How do you hold on to a greasy patch when its rim is polar and charged? That is the problem posed by this site on nuclear transport factor 2, where aromatic and aliphatic side chains on the strands are bordered by acids, lysines and exposed backbone. A binder has to cover the first group while finding partners for the second.

Here is the target: MSFPEIARAFVSHYYPTFDSGLSARNNLASLYRPESMLTWESNQVQGTQNIIAQLTKPGLEKVKHAVTTTDAQPSPGNGVVVVVTGSMVIDEAYDKPLTFTETFHLQPIPGQPGGFFVYNQIFKLILG

And here is our starting point, a helical minibinder of 74 residues: MSERERERRREIEELLKRLARAQGVSIDSPEYRELRRRADRYGPSLAGIFLSAGTDEAERDLYRRFRRYVRRNR

Folding the sequences together gives this model.
């Protein structure tokens, strides 16, 4: 699978799973490893448990993302860098979306052909 | 307004008051009133992001960025 196809597949899985509620969002744990790091705004966390804890914090119970653009580049070690722009709403506030950007750095899972994990991730609001 | 929305509004109000006081901003000032009004305009989405900041440092950084945005877009 090419790096654009890997990025598209990842994004098409990540956001619908995130948006399916806290129970489904916990299933994103399989995307992370102990060395994975997430920066959520200014909060930096490392490791699967800490990352899932951040993604499920109070305030994020009900989220819907709308992806506007997805771009990708290859990286060393057969990795893929993915940059997303879009909007998100919380608690069904569809008339008041927030613009965001998010970056994922995907790396191959050792011993799992075609499998990728999130090595690094950055989420940032874009306030005008 | 639903009960969830009212709860969220109370939570963000208490958070913004705490952050304003920590920055030496009076909650009775015109500056704070405009900040609060803008936060209300964004509603539950902004409240959710603030509440999910995770650390005091992250809250302060988000507060400062939001305050700067409000000043630029008066």
């Amino acid at each position: 699978m090419s790096f654009p196809e890997i990025a598209r597949a990842f994004v098409s899985h990540y956001y619908p799973t995130f948006d399916s509620g806290l129970s489904a969002r916990n299933n994103l744990a399989s995307l992370y490893r102990p060395e994975s790091m997430l920066t959520w705004e200014s909060n930096q966390v490392q490791g699967t448990q800490n990352i899932i804890a951040q993604l499920t914090k109070p305030g994020l119970e009900k989220v819907k993302h709308a992806v506007t653009t997805t771009d990708a580049q290859p990286s060393p070690g057969n990795g893929v860098v993915v940059v997303v722009t879009g909007s998100m709403v919380i608690d069904e506030a569809y008339d008041k979306p927030l613009t965001f950007t998010e970056t994922f750095h995907l790396q191959p899972i050792p011993g799992q052909p075609g499998g990728f994990f999130v090595y690094n991730q950055i989420f940032k609001l874009i306030l005008g | 307004m639903s009960e969830r929305e009212r709860e969220r509004r109370r939570e963000i109000e208490e958070l913004l008051k705490r952050l304003a006081r920590a920055q030496g901003v009076s909650i009775d000032s015109p500056e704070y009133r405009e900040l609060r009004r803008r936060a209300d305009r964004y509603g539950p989405s902004l409240a959710g992001i603030f509440l999910s900041a995770g650390t005091d440092e992250a809250e302060r950084d988000l507060y400062r960025r939001f305050r700067r945005y409000v000043r630029r877009n008066r």

Every structure and binding effect we discuss is a model prediction, and experiments might show something different.

The binder's third helix lies at the center. Its Ile49 rests against the target's Met88, Ile90, Phe123 and Leu125, while its Ser45 and Ser52 supply hydrogen bonds on either side. At the rim, binder Arg4, Arg8 and Arg65 form salt bridges. Each trial mutates the best design so far, which we call the working design, and is compared with it.

Trial 1, S45Q/G48V, ranks lower than the start. Binder Ser45 normally hydrogen-bonds to the backbone of target Ile90, and binder Gly48 skims the target's loop from Pro58 to Leu60. Both replacements are bulkier, so crowding is plausible, but the variant cannot be placed reliably.

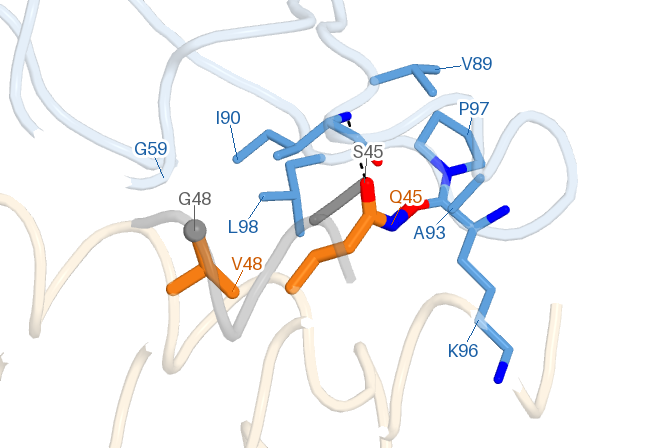
S45Q/G48V near target Gly59, Ile90 and Leu98, with old side chains in gray, new ones in orange and target residues in blue. Each close-up shows one of several predicted models, with close polar atoms joined by dashes; the text goes by what most predictions agree on, which may be fewer bonds.

Trial 2, G48V/S52A, is predicted to weaken binding. Binder Ser52 hydrogen-bonds to target Trp40, touches target Leu60 and uses its backbone to bond with target Gln54. Alanine lacks the hydroxyl, and valine again adds bulk. With no dependable pose, either could be responsible.

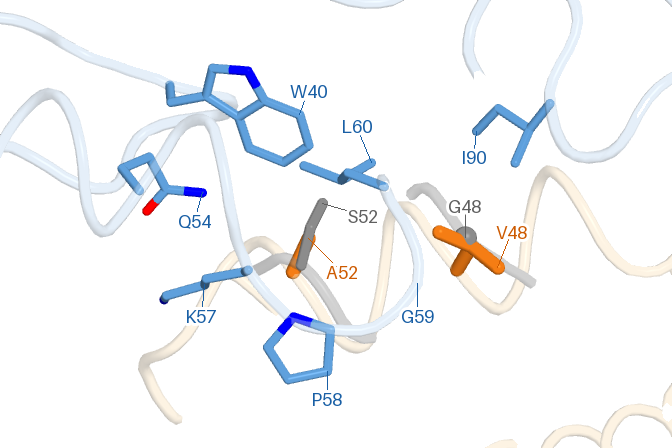
G48V/S52A beside target Trp40, Gln54 and Leu60.

With D40E/A53K in trial 3, predicted affinity is lower. Binder Asp40 only grazes target Lys96, and binder Ala53 does the same at target Asn43 and Gln54. The variant's placement is uncertain, and these faint contacts do not explain the loss.

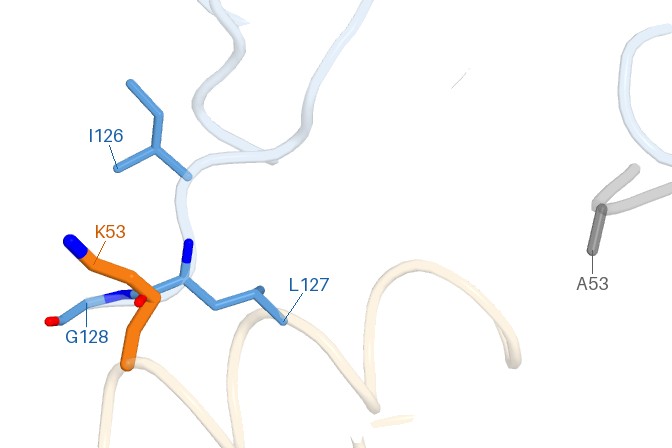
A53K laid onto the earlier design's pose, with target Ile126, Leu127 and Gly128.

Trial 4, E13K/Y42M, ranks far higher. Position 13, in the binder's first helix, has no lasting contact with the target before or after. In the second helix, Tyr42 leans on target Leu98, whereas methionine merely brushes target Lys96, Leu98 and Leu127. Binder Arg4 also gains contact with target Asp91. That seems too little for so large a change. Perhaps flexible methionine lets the helices settle better, or the charge reversal helps. Both mutations enter the working design.

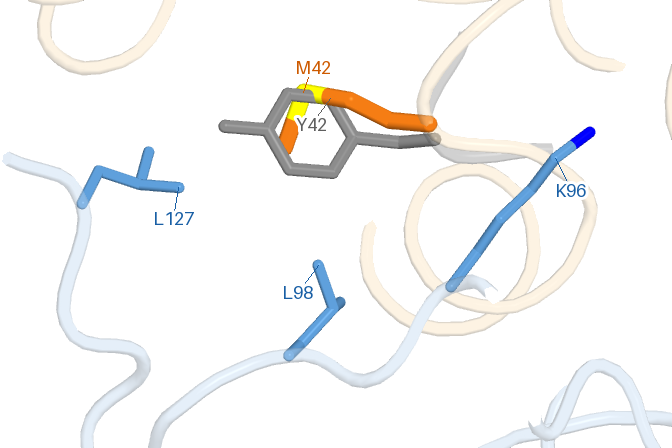
Y42M next to target Lys96, Leu98 and Leu127.

Trial 5, T55L/A58H, is predicted to be strongly deleterious. Binder Thr55 sits in a loop just within reach of target Asn43, and binder Ala58, in the fourth helix, fits against target Ser42 and Asn43. A histidine ring may be too big there, although we have no trustworthy pose to check.

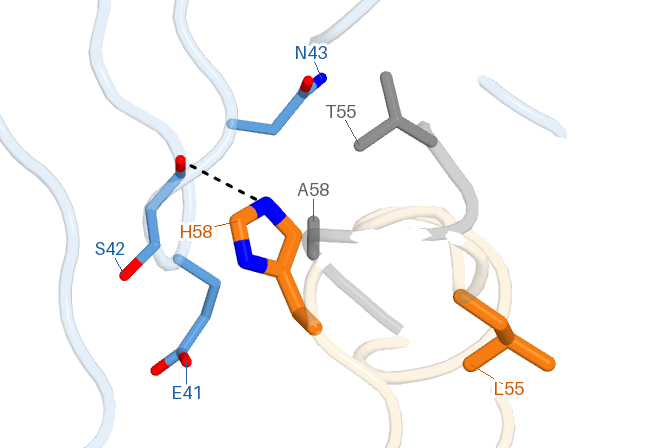
T55L/A58H alongside target Glu41, Ser42 and Asn43.

In trial 6, F66R/Y69P is predicted to bind far more weakly. Binder Tyr69 lies over Leu127 and Gly128 at the end of the target, with binder Phe66 nearby. Both rings disappear, and no clear binding mode emerges. Proline may also disrupt the fourth helix, since it cannot donate a backbone hydrogen bond.

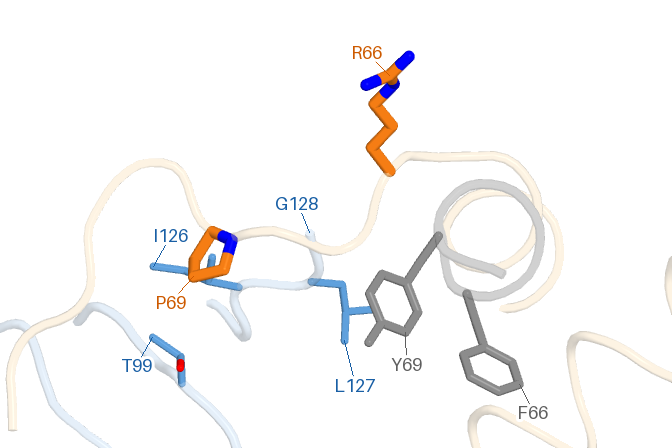
F66R/Y69P laid onto the earlier design's pose, near target Ile126, Leu127 and Gly128.

Trial 7, S45Q/S52G, ranks far lower. Binder Gln45 trades the bond to target Ile90 for bonds to the backbone of target Met88 and Lys96. Binder Gly52 keeps its backbone bond to target Gln54 but loses target Trp40 and Leu60. Meanwhile binder Ile49 leaves target Met88 and Phe123. The new hydrogen bonds apparently cannot pay for a looser center.

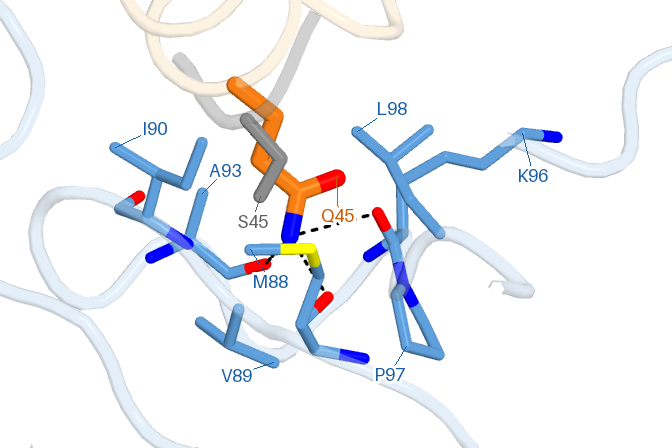
S45Q among target Met88, Ile90, Lys96 and Leu98.

Trial 8, L35M/I49M, lowers predicted affinity. Binder position 35 stays off the interface. Binder Met49 keeps the isoleucine's partners and adds target Trp40 and Leu125, while binder Tyr69 loses target Gly128. So wider contact at the center is no guarantee. Methionine's flexibility may carry a cost here, or the change at 35 may disturb the fold.

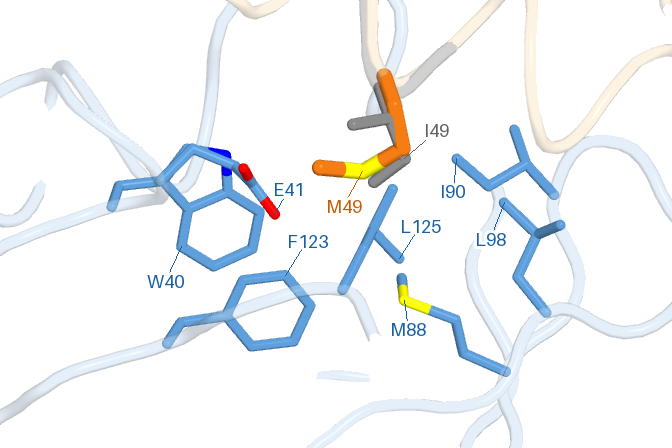
I49M surrounded by target Trp40, Met88, Ile90, Phe123 and Leu125.

Trial 9, S52H/R72F, is predicted to weaken binding greatly. Binder Arg72 has only marginal contact with target Leu127, whereas binder Ser52 is tucked against target Trp40 and Leu60. The variant finds no convincing orientation, and one suspects that a ring will not fit in the serine's place.

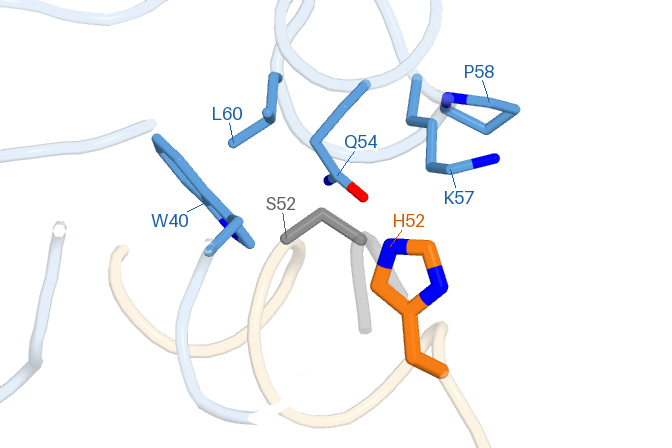
S52H laid onto the earlier design's pose, by target Trp40, Gln54 and Leu60.

R41D/R65L, in trial 10, ranks lower. Binder Arg65 pairs with target Glu41 and hydrogen-bonds to the backbone of target Leu125. Leucine gives up both for nonpolar contact with target Leu127. Binder Asp41 gains a backbone bond to target Lys96, but that seems a poor exchange for the arginine's polar grip.

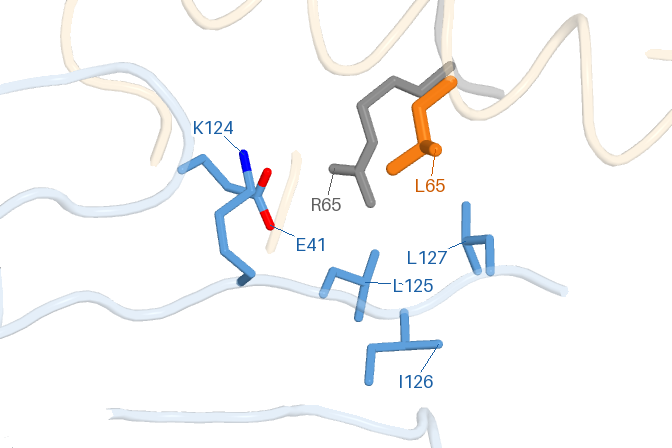
R65L with target Glu41, Lys124, Leu125 and Leu127.

For trial 11, I49R/F66P, predicted affinity is far lower. The model cannot settle on a complex, but chemistry suggests two problems. Arginine brings a charge to the oily surface of target Met88, Ile90 and Phe123, and proline interrupts the binder's fourth helix.

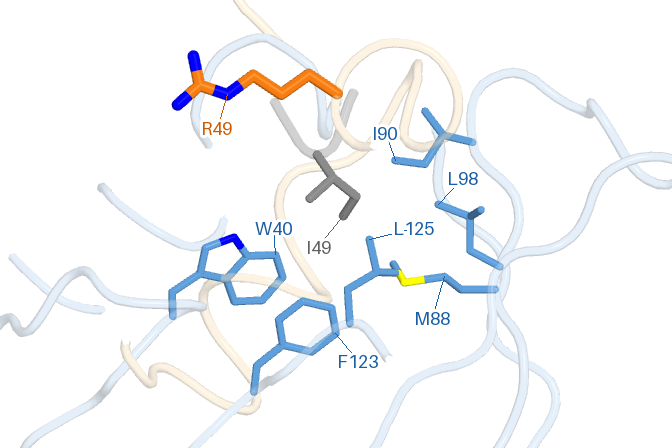
I49R laid onto the earlier design's pose, among target Met88, Ile90 and Phe123.

Trial 12, M42Y/I49L, is predicted to be strongly deleterious. The restored binder Tyr42 again meets target Leu98. Binder Leu49 loses target Met88 and picks up target Leu98 and Leu125, and binder Ala58 parts from target Ser42 and Asn43. Leucine's different branching may shift the binder, or the tyrosine may undo the earlier gain; we cannot separate the two.

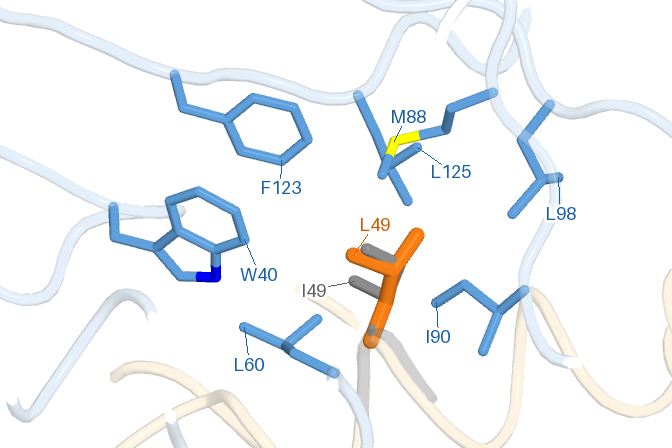
I49L with target Met88, Ile90, Leu98, Phe123 and Leu125.

Trial 13, P44M/S52Y, ranks far lower. Pro44, in the binder's third helix, nestles against target Asp91 and Ala93. Both replacements are larger, and tyrosine in particular probably overfills the space by target Trp40, though the resulting geometry is unresolved.

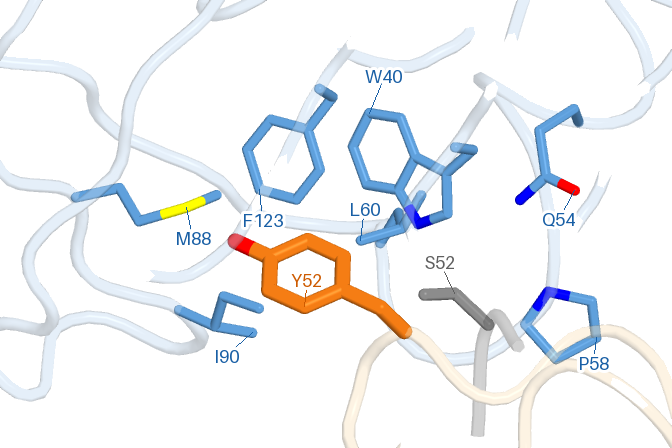
S52Y laid onto the earlier design's pose, near target Trp40, Gln54 and Leu60.

In trial 14, R8Y/L51R is predicted to bind much more weakly. Binder Arg8 bridges target Glu61 and Asp91, and tyrosine makes no persistent contact in its place. Binder Arg51 keeps the leucine's contact with target Gly59 and adds target Pro58. The lost salt bridges look like the likelier cause.

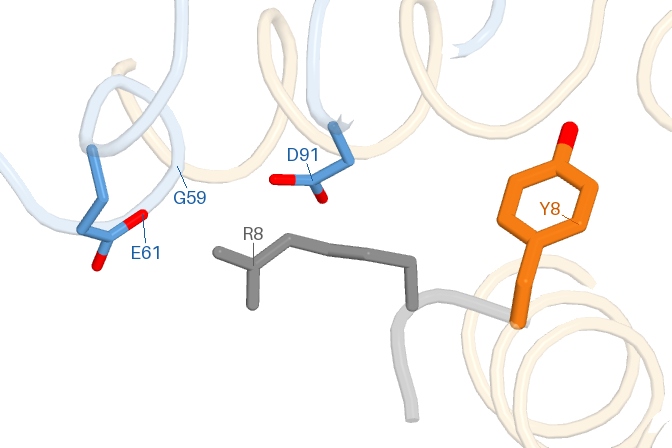
R8Y near target Gly59, Glu61 and Asp91.

Trial 15, S45D/Y69H, sharply lowers predicted affinity. There is no reliable structure to inspect. Still, a charged aspartate cannot donate a hydrogen bond to the backbone of target Ile90 as serine can, and histidine offers target Leu127 less nonpolar surface.

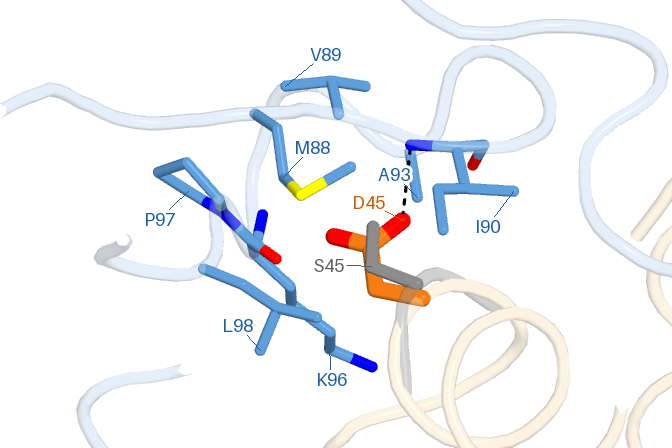
S45D beside target Ile90, Lys96 and Leu98.

Trial 16, P44V/S52I, ranks far lower. Valine replaces the rigid ring next to target Asp91 and Ala93, and isoleucine puts branched bulk where a hydroxyl bonds to target Trp40. Either could unseat the third helix, but the new contacts remain unknown.

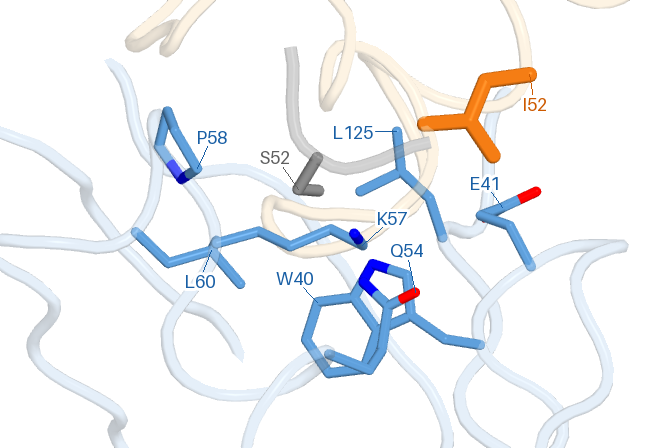
S52I laid onto the earlier design's pose, with target Trp40, Gln54 and Leu60.

Trial 17, E11Q/D61A, is predicted to be beneficial. Binder position 11 makes no regular target contact in either form. Binder Asp61, in the fourth helix, hydrogen-bonds to target Ser42 but also sits near the like charge of target Glu41. Alanine drops both the bond and the charge, and scarcely reaches that serine. Relief from repulsion may outweigh the lost bond, although removing the acid at 11 could contribute. We carry both mutations forward.

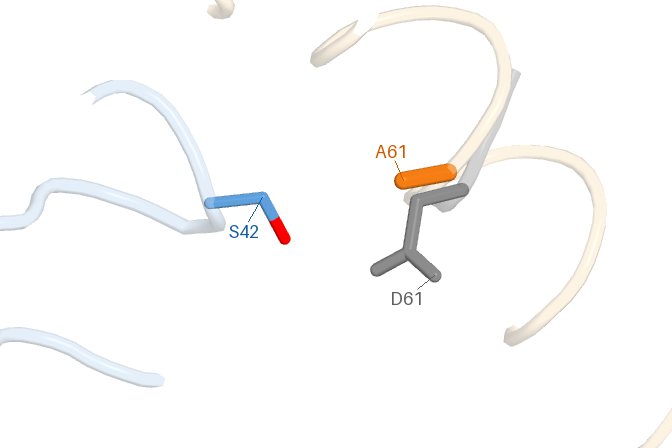
D61A next to target Ser42.

Against this new working design, trial 18, S45Q/S52A, is predicted to weaken binding greatly. Binder Ala52 touches target Trp40 without bonding to it, and binder Gln45 moves its hydrogen bond from the target's Ile90 backbone to that of Lys96. Binder Ile49 shifts from target Met88 and Phe123 toward target Trp40 and Leu98, which suggests a displaced helix.

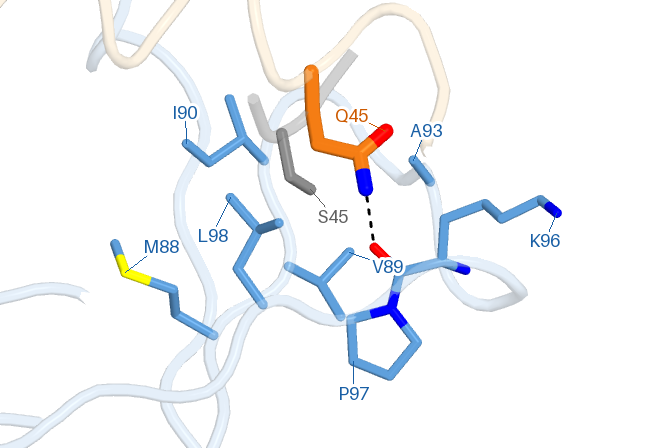
S45Q with target Ile90, Ala93, Lys96 and Leu98.

Trial 19, I27L/S45Q, ranks far lower. Position 27 lies in a binder loop outside the interface, and binder Ser52 is left intact. Yet Gln45 again bonds to target Lys96, binder Ile49 again loses target Met88 and Phe123, and binder Pro44 loses target Ala93. The recurring pattern suggests that the longer side chain levers the helix out of position, though S45Q is never tested alone.

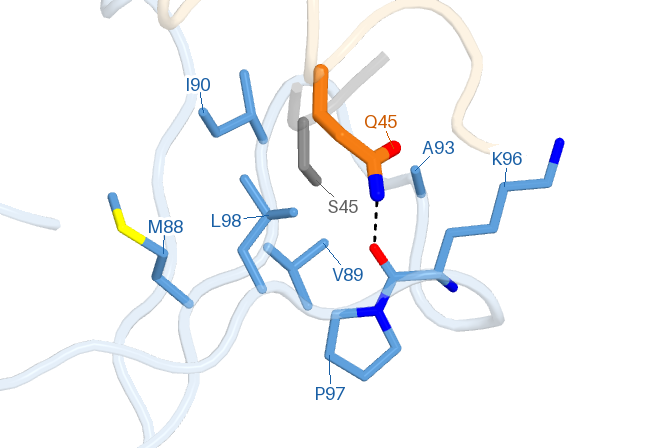
S45Q near target Met88, Ile90, Ala93 and Lys96.

The best design overall carries E11Q/E13K/Y42M/D61A and ranks far higher than the start, with a confidently predicted interface. Its sequence is: MSERERERRRQIKELLKRLARAQGVSIDSPEYRELRRRADRMGPSLAGIFLSAGTDEAERALYRRFRRYVRRNR

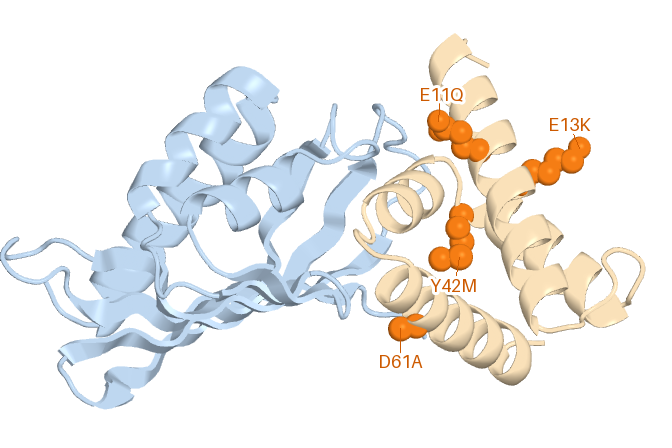
The whole final complex, with the target in pale blue, the binder in pale orange and the side chains that differ from the start as orange spheres.

So what does this target want? Since the mutations come in pairs, our conclusions about single positions are inferences. At the center, the predictions favor isoleucine at binder position 49, seated on target Met88, Ile90, Phe123 and Leu125. They favor small hydroxyl side chains on either side of it, with Ser45 bonding to the target's Ile90 backbone and Ser52 to the target's Trp40, and compact residues at binder Pro44, Gly48 and Ala58.

At the rim, they favor binder arginines at 4, 8 and 65 facing the target's acids, and tyrosine at 69 over target Leu127. The predicted gains come from the periphery: methionine at binder position 42 together with lysine at 13, and neutral residues replacing the acids at 11 and 61. What the predictions counsel against is enlarging or removing the two serine side chains, reshaping or charging Ile49, putting proline in the fourth helix, and giving up salt bridges. An added contact seems to be worth little if it pulls the central helix from its seat.